A nanobody against the UPF0235 protein ENJ46_01655

The target was the UPF0235 protein ENJ46_01655 from Robiginitomaculaceae.

Target sequence: MAMPANPKDSPLQKAWRTDKEGVLLRIYLTPKASMDKVGEVFEHPSGAVIKASVRALPDKGKANQAIIKLLSKEFRRPKTSLDLVSGMQSRVKTVRFNGNSTEIAKLFEKRFLSGGLV

Starting nanobody, numbered sequentially rather than by an antibody scheme: QVQLQESGGGLVQAGGSLRLSCTYSGQTSSFYVMGWFRQAPGKERETVATIGESGAVTQYADAVKGRFTISRDNAKDTVYLEMNSLKPEDTAVYYCASRGFVVRRREFPNWGQGTQVTVSS

Structure prediction before any mutation:
């Protein structure tokens, strides 16, 4: 029984992409939350994102600073190697992890390929 | 449209080896996770091994750990299953399958036609 594919059944893009200088990670950030947490992959209308939360308020860039600190801790990477490159005023943000892009992509795959492969 | 094509099946004596290949084509996002599955007559299809896009994350069914190795060559759009120390219990139709990075219920939406592996005692 072959039916035309429904657009909502199309394969989803992963939440990161590599380039020559590192890896760009897409985040959906919830500020003013009860805890600082890096969560799992989420299907957003704009594509796949990693859900994350911070206690910090959204005002005056505090949430933006908090997500950089949280990601630095989660992946054991210096804060100075992470840049918020888009989404300063949005919950959907893109953070560049500068460094060896192959190594960083493997770290993301290990962390975010949900529940292992089974 | 996604296409997957298995090859390398056949008849082999217990203790022998086979290498299965699966070539694939279509949208790159459809192949973030590749897997080998098998189905013996009268049994449910089961996972044999899976591998992520980078090759850094793999998983194996307990029954095949230490005997089977999954690998992939992204430049050739091919995933492999190297099967060693084969047992009659490994007799099945082996399927290549793929999925994207985020899927509902971890389902594999894309499947090949299968290749028969028969292990004689």
């Amino acid at each position: 029984m072959a039916m035309p594919a429904n657009p909502k059944d199309s394969p989803l893009q992963k939440a990161w992409r590599t380039d020559k200088e590192g890896v760009l990670l897409r985040i959906y950030l919830t500020p003013k939350a009860s805890m600082d947490k890096v969560g799992e992959v989420f299907e957003h209308p704009s594509g796949a994102v990693i859900k994350a939360s911070v206690r910090a308020l959204p005002d005056k860039g505090k949430a933006n600073q908090a997500i950089i600190k949280l990601l630095s801790k989660e992946f054991r990477r210096p804060k100075t190697s992470l840049d918020l490159v888009s989404g300063m005023q949005s919950r959907v943000k893109t953070v560049r992890f500068n460094g060896n892009s192959t190594e960083i992509a493997k770290l993301f795959e290990k962390r975010f390929l949900s529940g292992g492969l089974v | 449209q996604v296409q997957l094509q298995e090859s390398g099946g056949g008849l082999v004596q217990a203790g022998g080896s086979l290498r299965l290949s699966c070539t694939y084509s279509g949208q790159t996002s459809s192949f973030y996770v590749m897997g080998w599955f098998r189905q013996a007559p009268g049994k449910e299809r089961e996972t044999v091994a899976t591998i992520g896009e980078s090759g850094a994350v793999t998983q194996y069914a307990d029954a095949v750990k230490g005997r089977f190795t999954i690998s992939r060559d992204n430049a050739k759009d091919t995933v492999y299953l190297e099967m060693n120390s084969l047992k009659p219990e490994d007799t099945a139709v082996y399927y290549c399958a793929s999925r994207g990075f985020v899927v509902r219920r971890r389902e594999f939406p894309n499947w090949g036609q299968g290749t028969q592996v028969t292990v004689s005692s």

All structures were computed, and every binding outcome was inferred from them rather than measured.

In the first round, Y32I/F101H, in the binder's CDR1 and CDR3, was compared with the starting design, and its predicted binding was far better. I32 lay against target K14, as the tyrosine had. H101 stayed against target K14, W16 and L113, gave up V41 and F112, and hydrogen-bonded to the backbone of A15, which a phenyl ring cannot do. The pose shifted, giving binder T28 a hydrogen bond to target K14 and bringing binder S29 against target Q13. Neither substitution could be credited alone, and both entered the parent sequence, the basis for subsequent rounds.

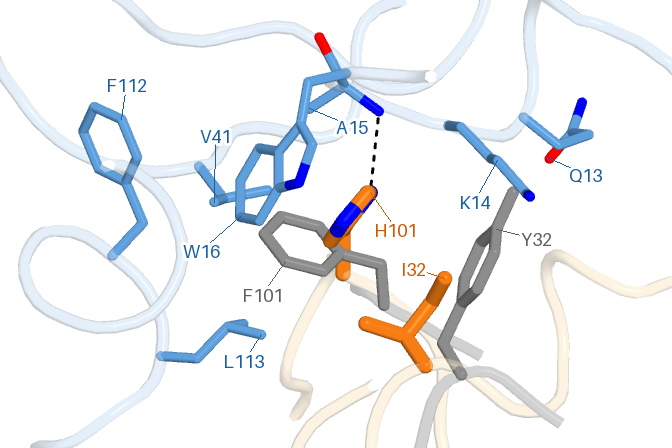
Y32I/F101H near target K14, A15 and W16, with old side chains gray, new ones orange and target residues blue. The close-ups each come from a single predicted structure, whose polar contacts are dashed; the text counts only contacts that most of the models share.

In round two, I32W/F108Y made the modelled binder hold the target less tightly than the parent sequence did. The large W32 reached beyond target K14 to W16 and L113, and Y108 in CDR3 grazed target L117. Binder V33 and H101 both lost target L113, so the indole may have gained its contacts at its neighbours' expense. The pair was dropped.

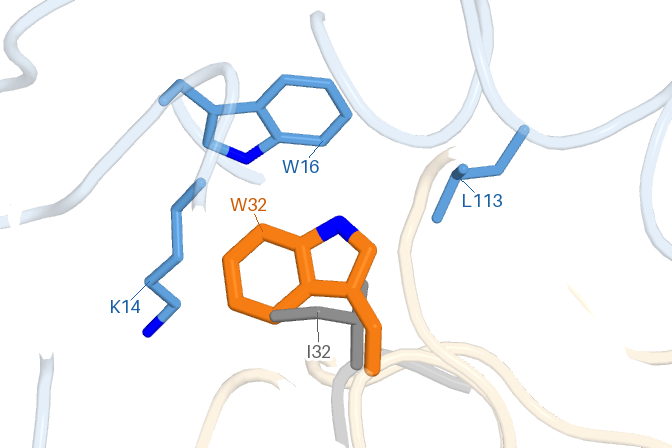
I32W beside target K14, W16 and L113.

Modelling suggested that, upon H101L/V102Y in CDR3, the binder lost much of its affinity. L101 touched the hydrophobic target residues W16, V41 and L113, but left K14 and could not replace the hydrogen bond to A15. Binder V102 had rested on target V41 and E43, whereas tyrosine only brushed E43. The CDR1 contacts gained in the first round also disappeared, and the parent sequence was retained.

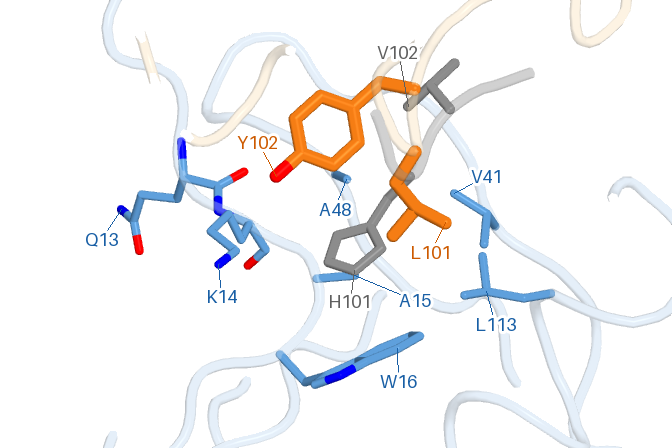
H101L/V102Y with target K14, A15, W16, V41 and L113.

Following Q27K/T50L, the complex was predicted to be far less stable. In the parent sequence, Q27 in CDR1 had skimmed target P7, K8, D9 and Q13, and T50 in CDR2 had skimmed target L117. The variant could not be placed reliably and was discarded. Such light contacts did not explain the loss.

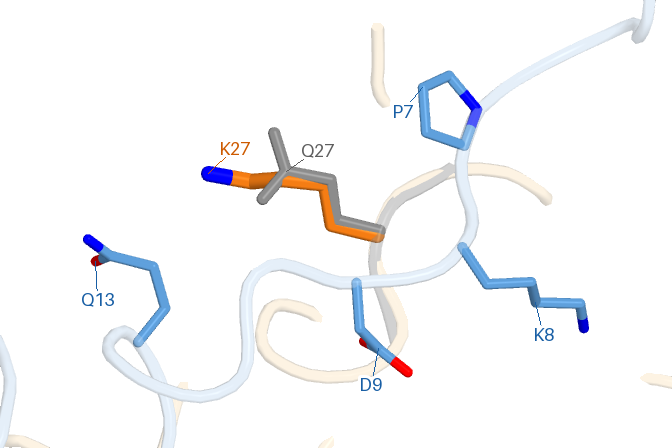
Q27K laid onto the parent pose, near target P7, K8, D9 and Q13.

R99K/V102M, both in CDR3, was predicted to leave affinity about where it was. K99 hydrogen-bonded to the backbone of target G116, where arginine had only grazed L113 and L117. M102 kept target E43 but lost V41, and binder T28 lost its bond to target K14. Gains and losses may have cancelled, and the parent sequence stayed unchanged.

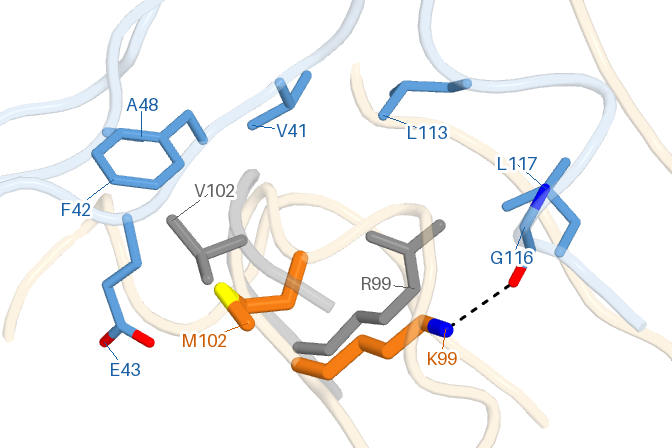
R99K/V102M with target V41, E43, G116 and L117.

The G26T variant, in CDR1, was set against the parent sequence, and its computed binding was far worse. Glycine had lightly touched target K8, while threonine found no lasting partner. The pose moved, and binder T28, S29 and H101 lost interactions with target K14, Q13 and L113, respectively. Glycine, which was kept, may have permitted a loop shape that a branched residue disfavours.

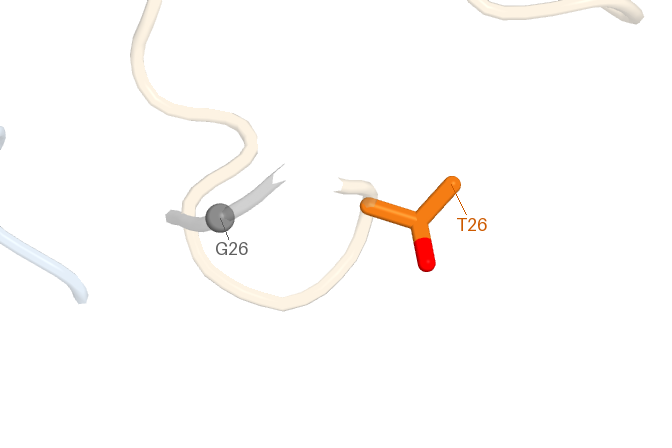
G26T, with the earlier binder laid onto the new pose.

Put simply, G26E/R106Y was expected to make the binder stick far less tightly. E26 had no stable target contact, and Y106 in CDR3 brushed target G115 and G116 just as arginine had. Despite new contacts elsewhere, binder T28 again lost its bond to target K14, and binder S29 left target Q13. The resemblance to G26T pointed to the missing glycine, although R106Y could have contributed. Neither was adopted.

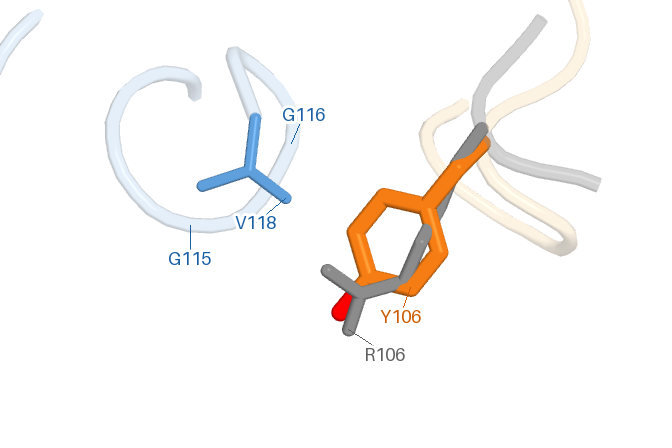
R106Y near target G115, G116 and V118.

With I32E/S54D, the models indicated a large loss of affinity. No dependable pose emerged, so only the old contacts offered clues. Binder S54 in CDR2 had hydrogen-bonded to target E109 through both backbone and side chain, and aspartate would probably repel that glutamate. Binder E32 also put a charge where isoleucine had offered target K14 a nonpolar surface. The pair was rejected.

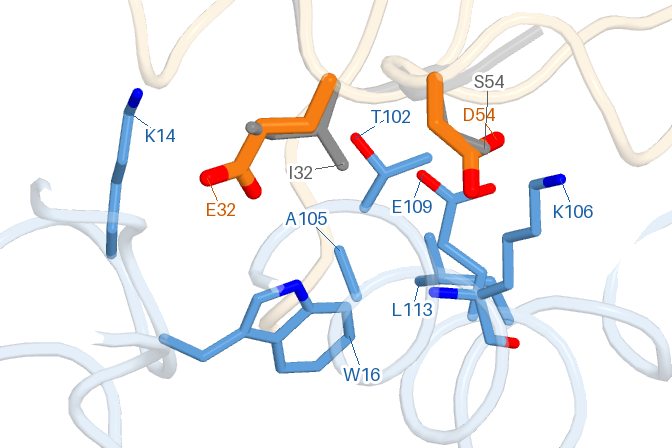
I32E/S54D laid onto the parent pose, with target K14, W16, K106 and E109.

Following V57S in CDR2, the modelled complex was less stable. Valine had leaned on E109 and K110 of the target helix, and serine exchanged that packing for a hydrogen bond to E109. The pose shifted, and binder T28 and S29 lost their holds on target K14 and Q13. The new bond apparently did not repay the lost nonpolar contact, so valine stayed.

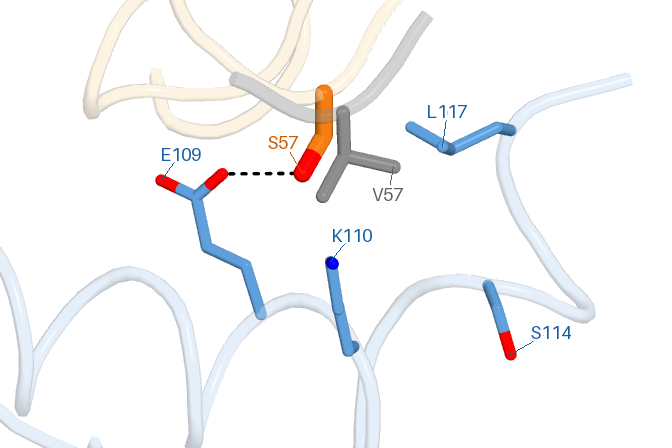
V57S beside target E109, K110, S114 and L117.

G26N/I32R was predicted to reduce affinity sharply. The variant had no trustworthy placement and was set aside. It removed the CDR1 glycine once more, and put a positive charge where binder I32 had touched the positive target K14. Either change could have been responsible.

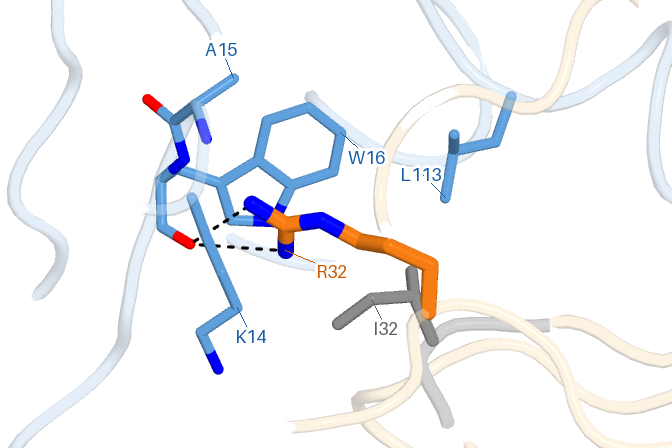
I32R with target K14, A15, W16 and L113.

The T28S variant, in CDR1, was weighed against the parent sequence, and its predicted binding was better. Serine preserved the backbone hydrogen bond to target D9 and the side-chain bonds to D9 and K14. It shed threonine's packing against target D9 and a backbone bond with K8. The hydroxyl thus seemed to be the useful part, though the contacts did not show why losing the methyl group helped. S28 joined the parent sequence.

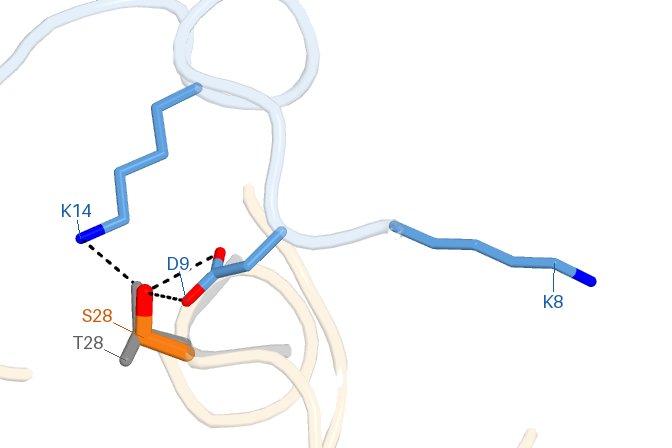
T28S beside target K8, D9 and K14.

G52V/V57N, in CDR2, loosened the binder's predicted hold. V52 pressed against target E109, which glycine had scarcely reached. Binder V57 had by now covered target E109, K110, S114 and L117, but asparagine made only glancing contacts with the helix. Binder E53 also lost its backbone hydrogen bond to target E109. Crowding, lost packing or both may have been the cause, and the pair was dropped.

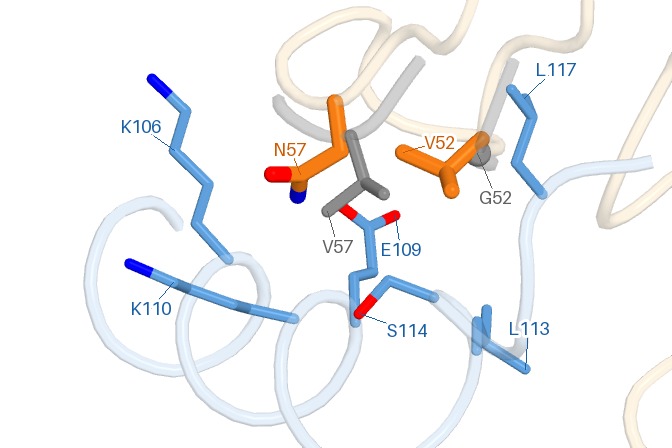
G52V/V57N with target K106, E109, K110, S114 and L117.

Modelling suggested that T50I/G52M cost the binder a great deal of affinity. I50 still touched target L117 but lacked the hydroxyl that, in the current parent sequence, bonded to that residue's backbone. M52 spread over target E109, L113 and S114, while binder R104 lost its salt bridge to target E43. Bulk in CDR2 may have disturbed the fit elsewhere, and neither substitution was kept.

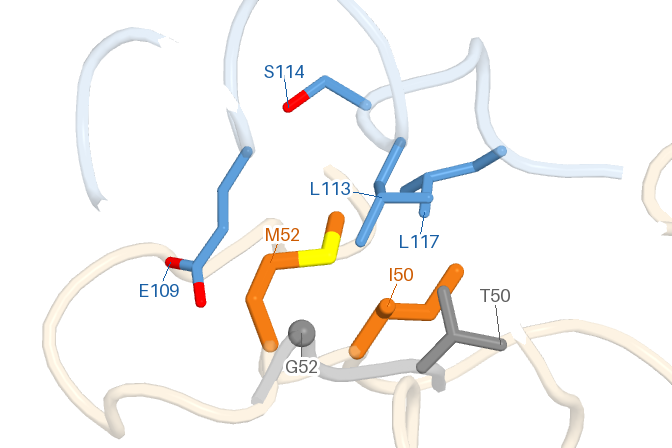
T50I/G52M with target E109, L113, S114 and L117.

After S54D/G55L, the computed complex was far less stable. No reliable pose was found, and the variant was discarded. As in round eight, aspartate replaced a hydroxyl that had bonded to target E109, again suggesting repulsion. However, leucine also replaced a CDR2 glycine lying just within reach of that glutamate, so the aspartate's effect was not isolated.

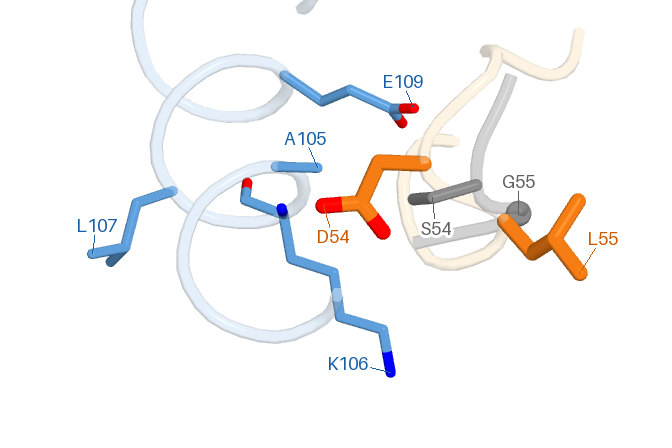
S54D/G55L laid onto the parent pose, near target A105, K106 and E109.

S28I/E53R, compared with the parent sequence, was predicted to lower affinity greatly. Its placement was uncertain, but the old contacts suggested reasons. Isoleucine lacked the hydroxyl with which binder S28 had engaged target D9 and K14, and arginine reversed the charge of binder E53, the salt-bridge partner of that same lysine. The parent sequence stood.

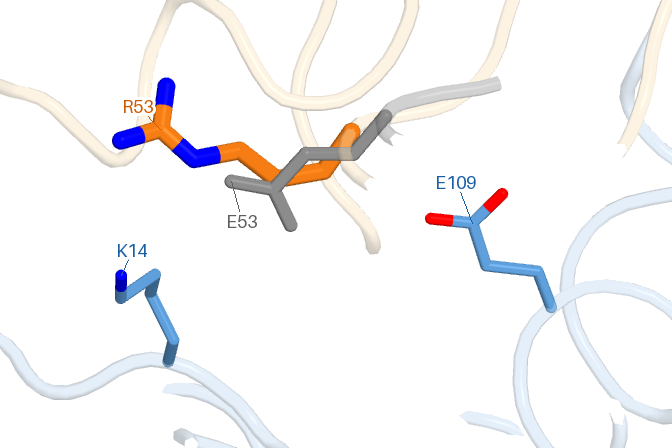
E53R with target K14 and E109.

The S29Y variant, in CDR1, was compared with the parent sequence, and its modelled binding was better. Tyrosine kept serine's contacts with target Q13 and K14 and extended to D9. The ring probably covered more of this target loop without unsettling its neighbours, and Y29 was carried forward.

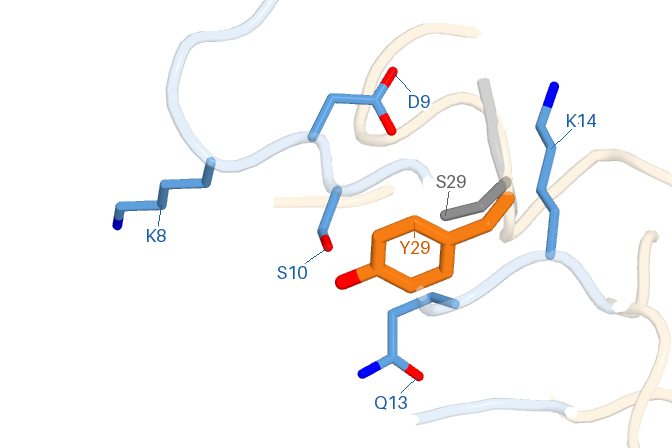
S29Y beside target D9, Q13 and K14.

S54T/E107N was expected to make the binder stick more tightly. T54 retained serine's hydrogen bonding to target E109 and, with its extra methyl group, settled against A105, K106 and E109. In CDR3, E107 had lacked a steady partner, whereas N107 bonded to the backbone of target V118. Binder Q59 gained a bond to the backbone of target S114, though binder H101 left target L113. Either substitution could have helped, and both entered the parent sequence.

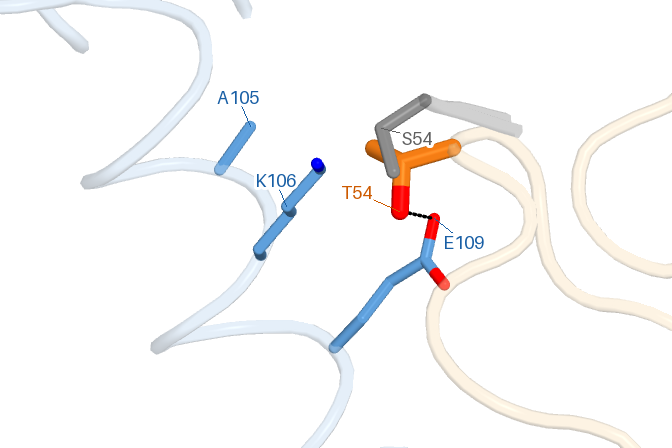
S54T beside target A105, K106 and E109.

Upon A56L in CDR2, the models suggested that the binder roughly retained its affinity. Leucine rested on target K106 as alanine had. Binder H101 regained target L113, while binder T54 lost target K106. The larger side chain brought no evident net benefit and was not adopted.

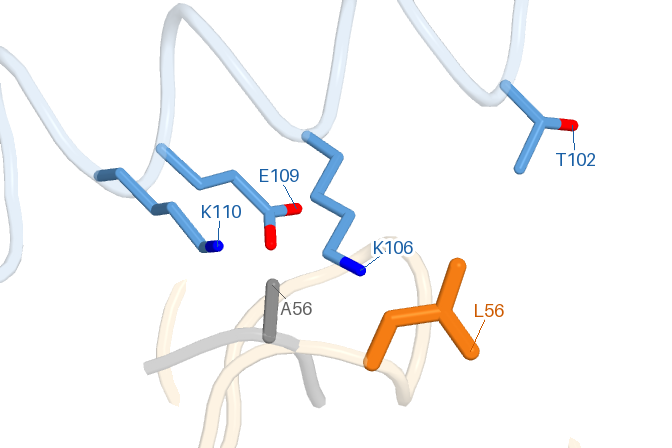
A56L with target T102, K106, E109 and K110.

The best design overall carried T28S/S29Y/Y32I/S54T/F101H/E107N. It was predicted to bind far better than the starting nanobody, and its interface was modelled with confidence.

Final sequence: QVQLQESGGGLVQAGGSLRLSCTYSGQSYSFIVMGWFRQAPGKERETVATIGETGAVTQYADAVKGRFTISRDNAKDTVYLEMNSLKPEDTAVYYCASRGHVVRRRNFPNWGQGTQVTVSS

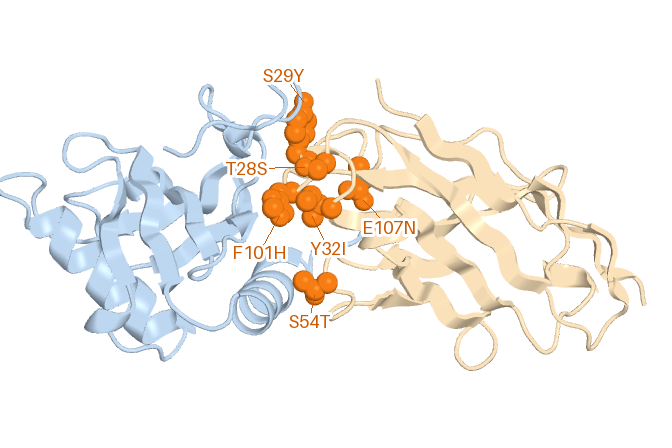
The final complex, with the target pale blue, the binder pale orange and side chains that differ from the start as orange spheres.

The predictions favoured a binder that surrounded target K14 and its loop. This took a small hydroxyl residue at binder position 28, tyrosine at 29, isoleucine at 32, an acidic partner at 53, and histidine at 101 to bond with the backbone of target A15. Along the target helix, they favoured a hydroxyl at binder position 54 for target E109, and nonpolar valine at binder position 57. Binder Q59, R99 and N107 supplied hydrogen bonds to the backbone of the target's tail, while binder V102 and R104 met the target strand around E43.

The predictions argued against replacing binder G26 or making position 57 polar. Less directly, since the evidence came from paired substitutions, they disfavoured charge or great bulk at binder position 32, larger hydrophobic residues at 50 and 52, a positive charge at 53 and a negative one at 54. Added bulk fared best in the models when it left the hydrogen bonds to target K14 and E109 in place.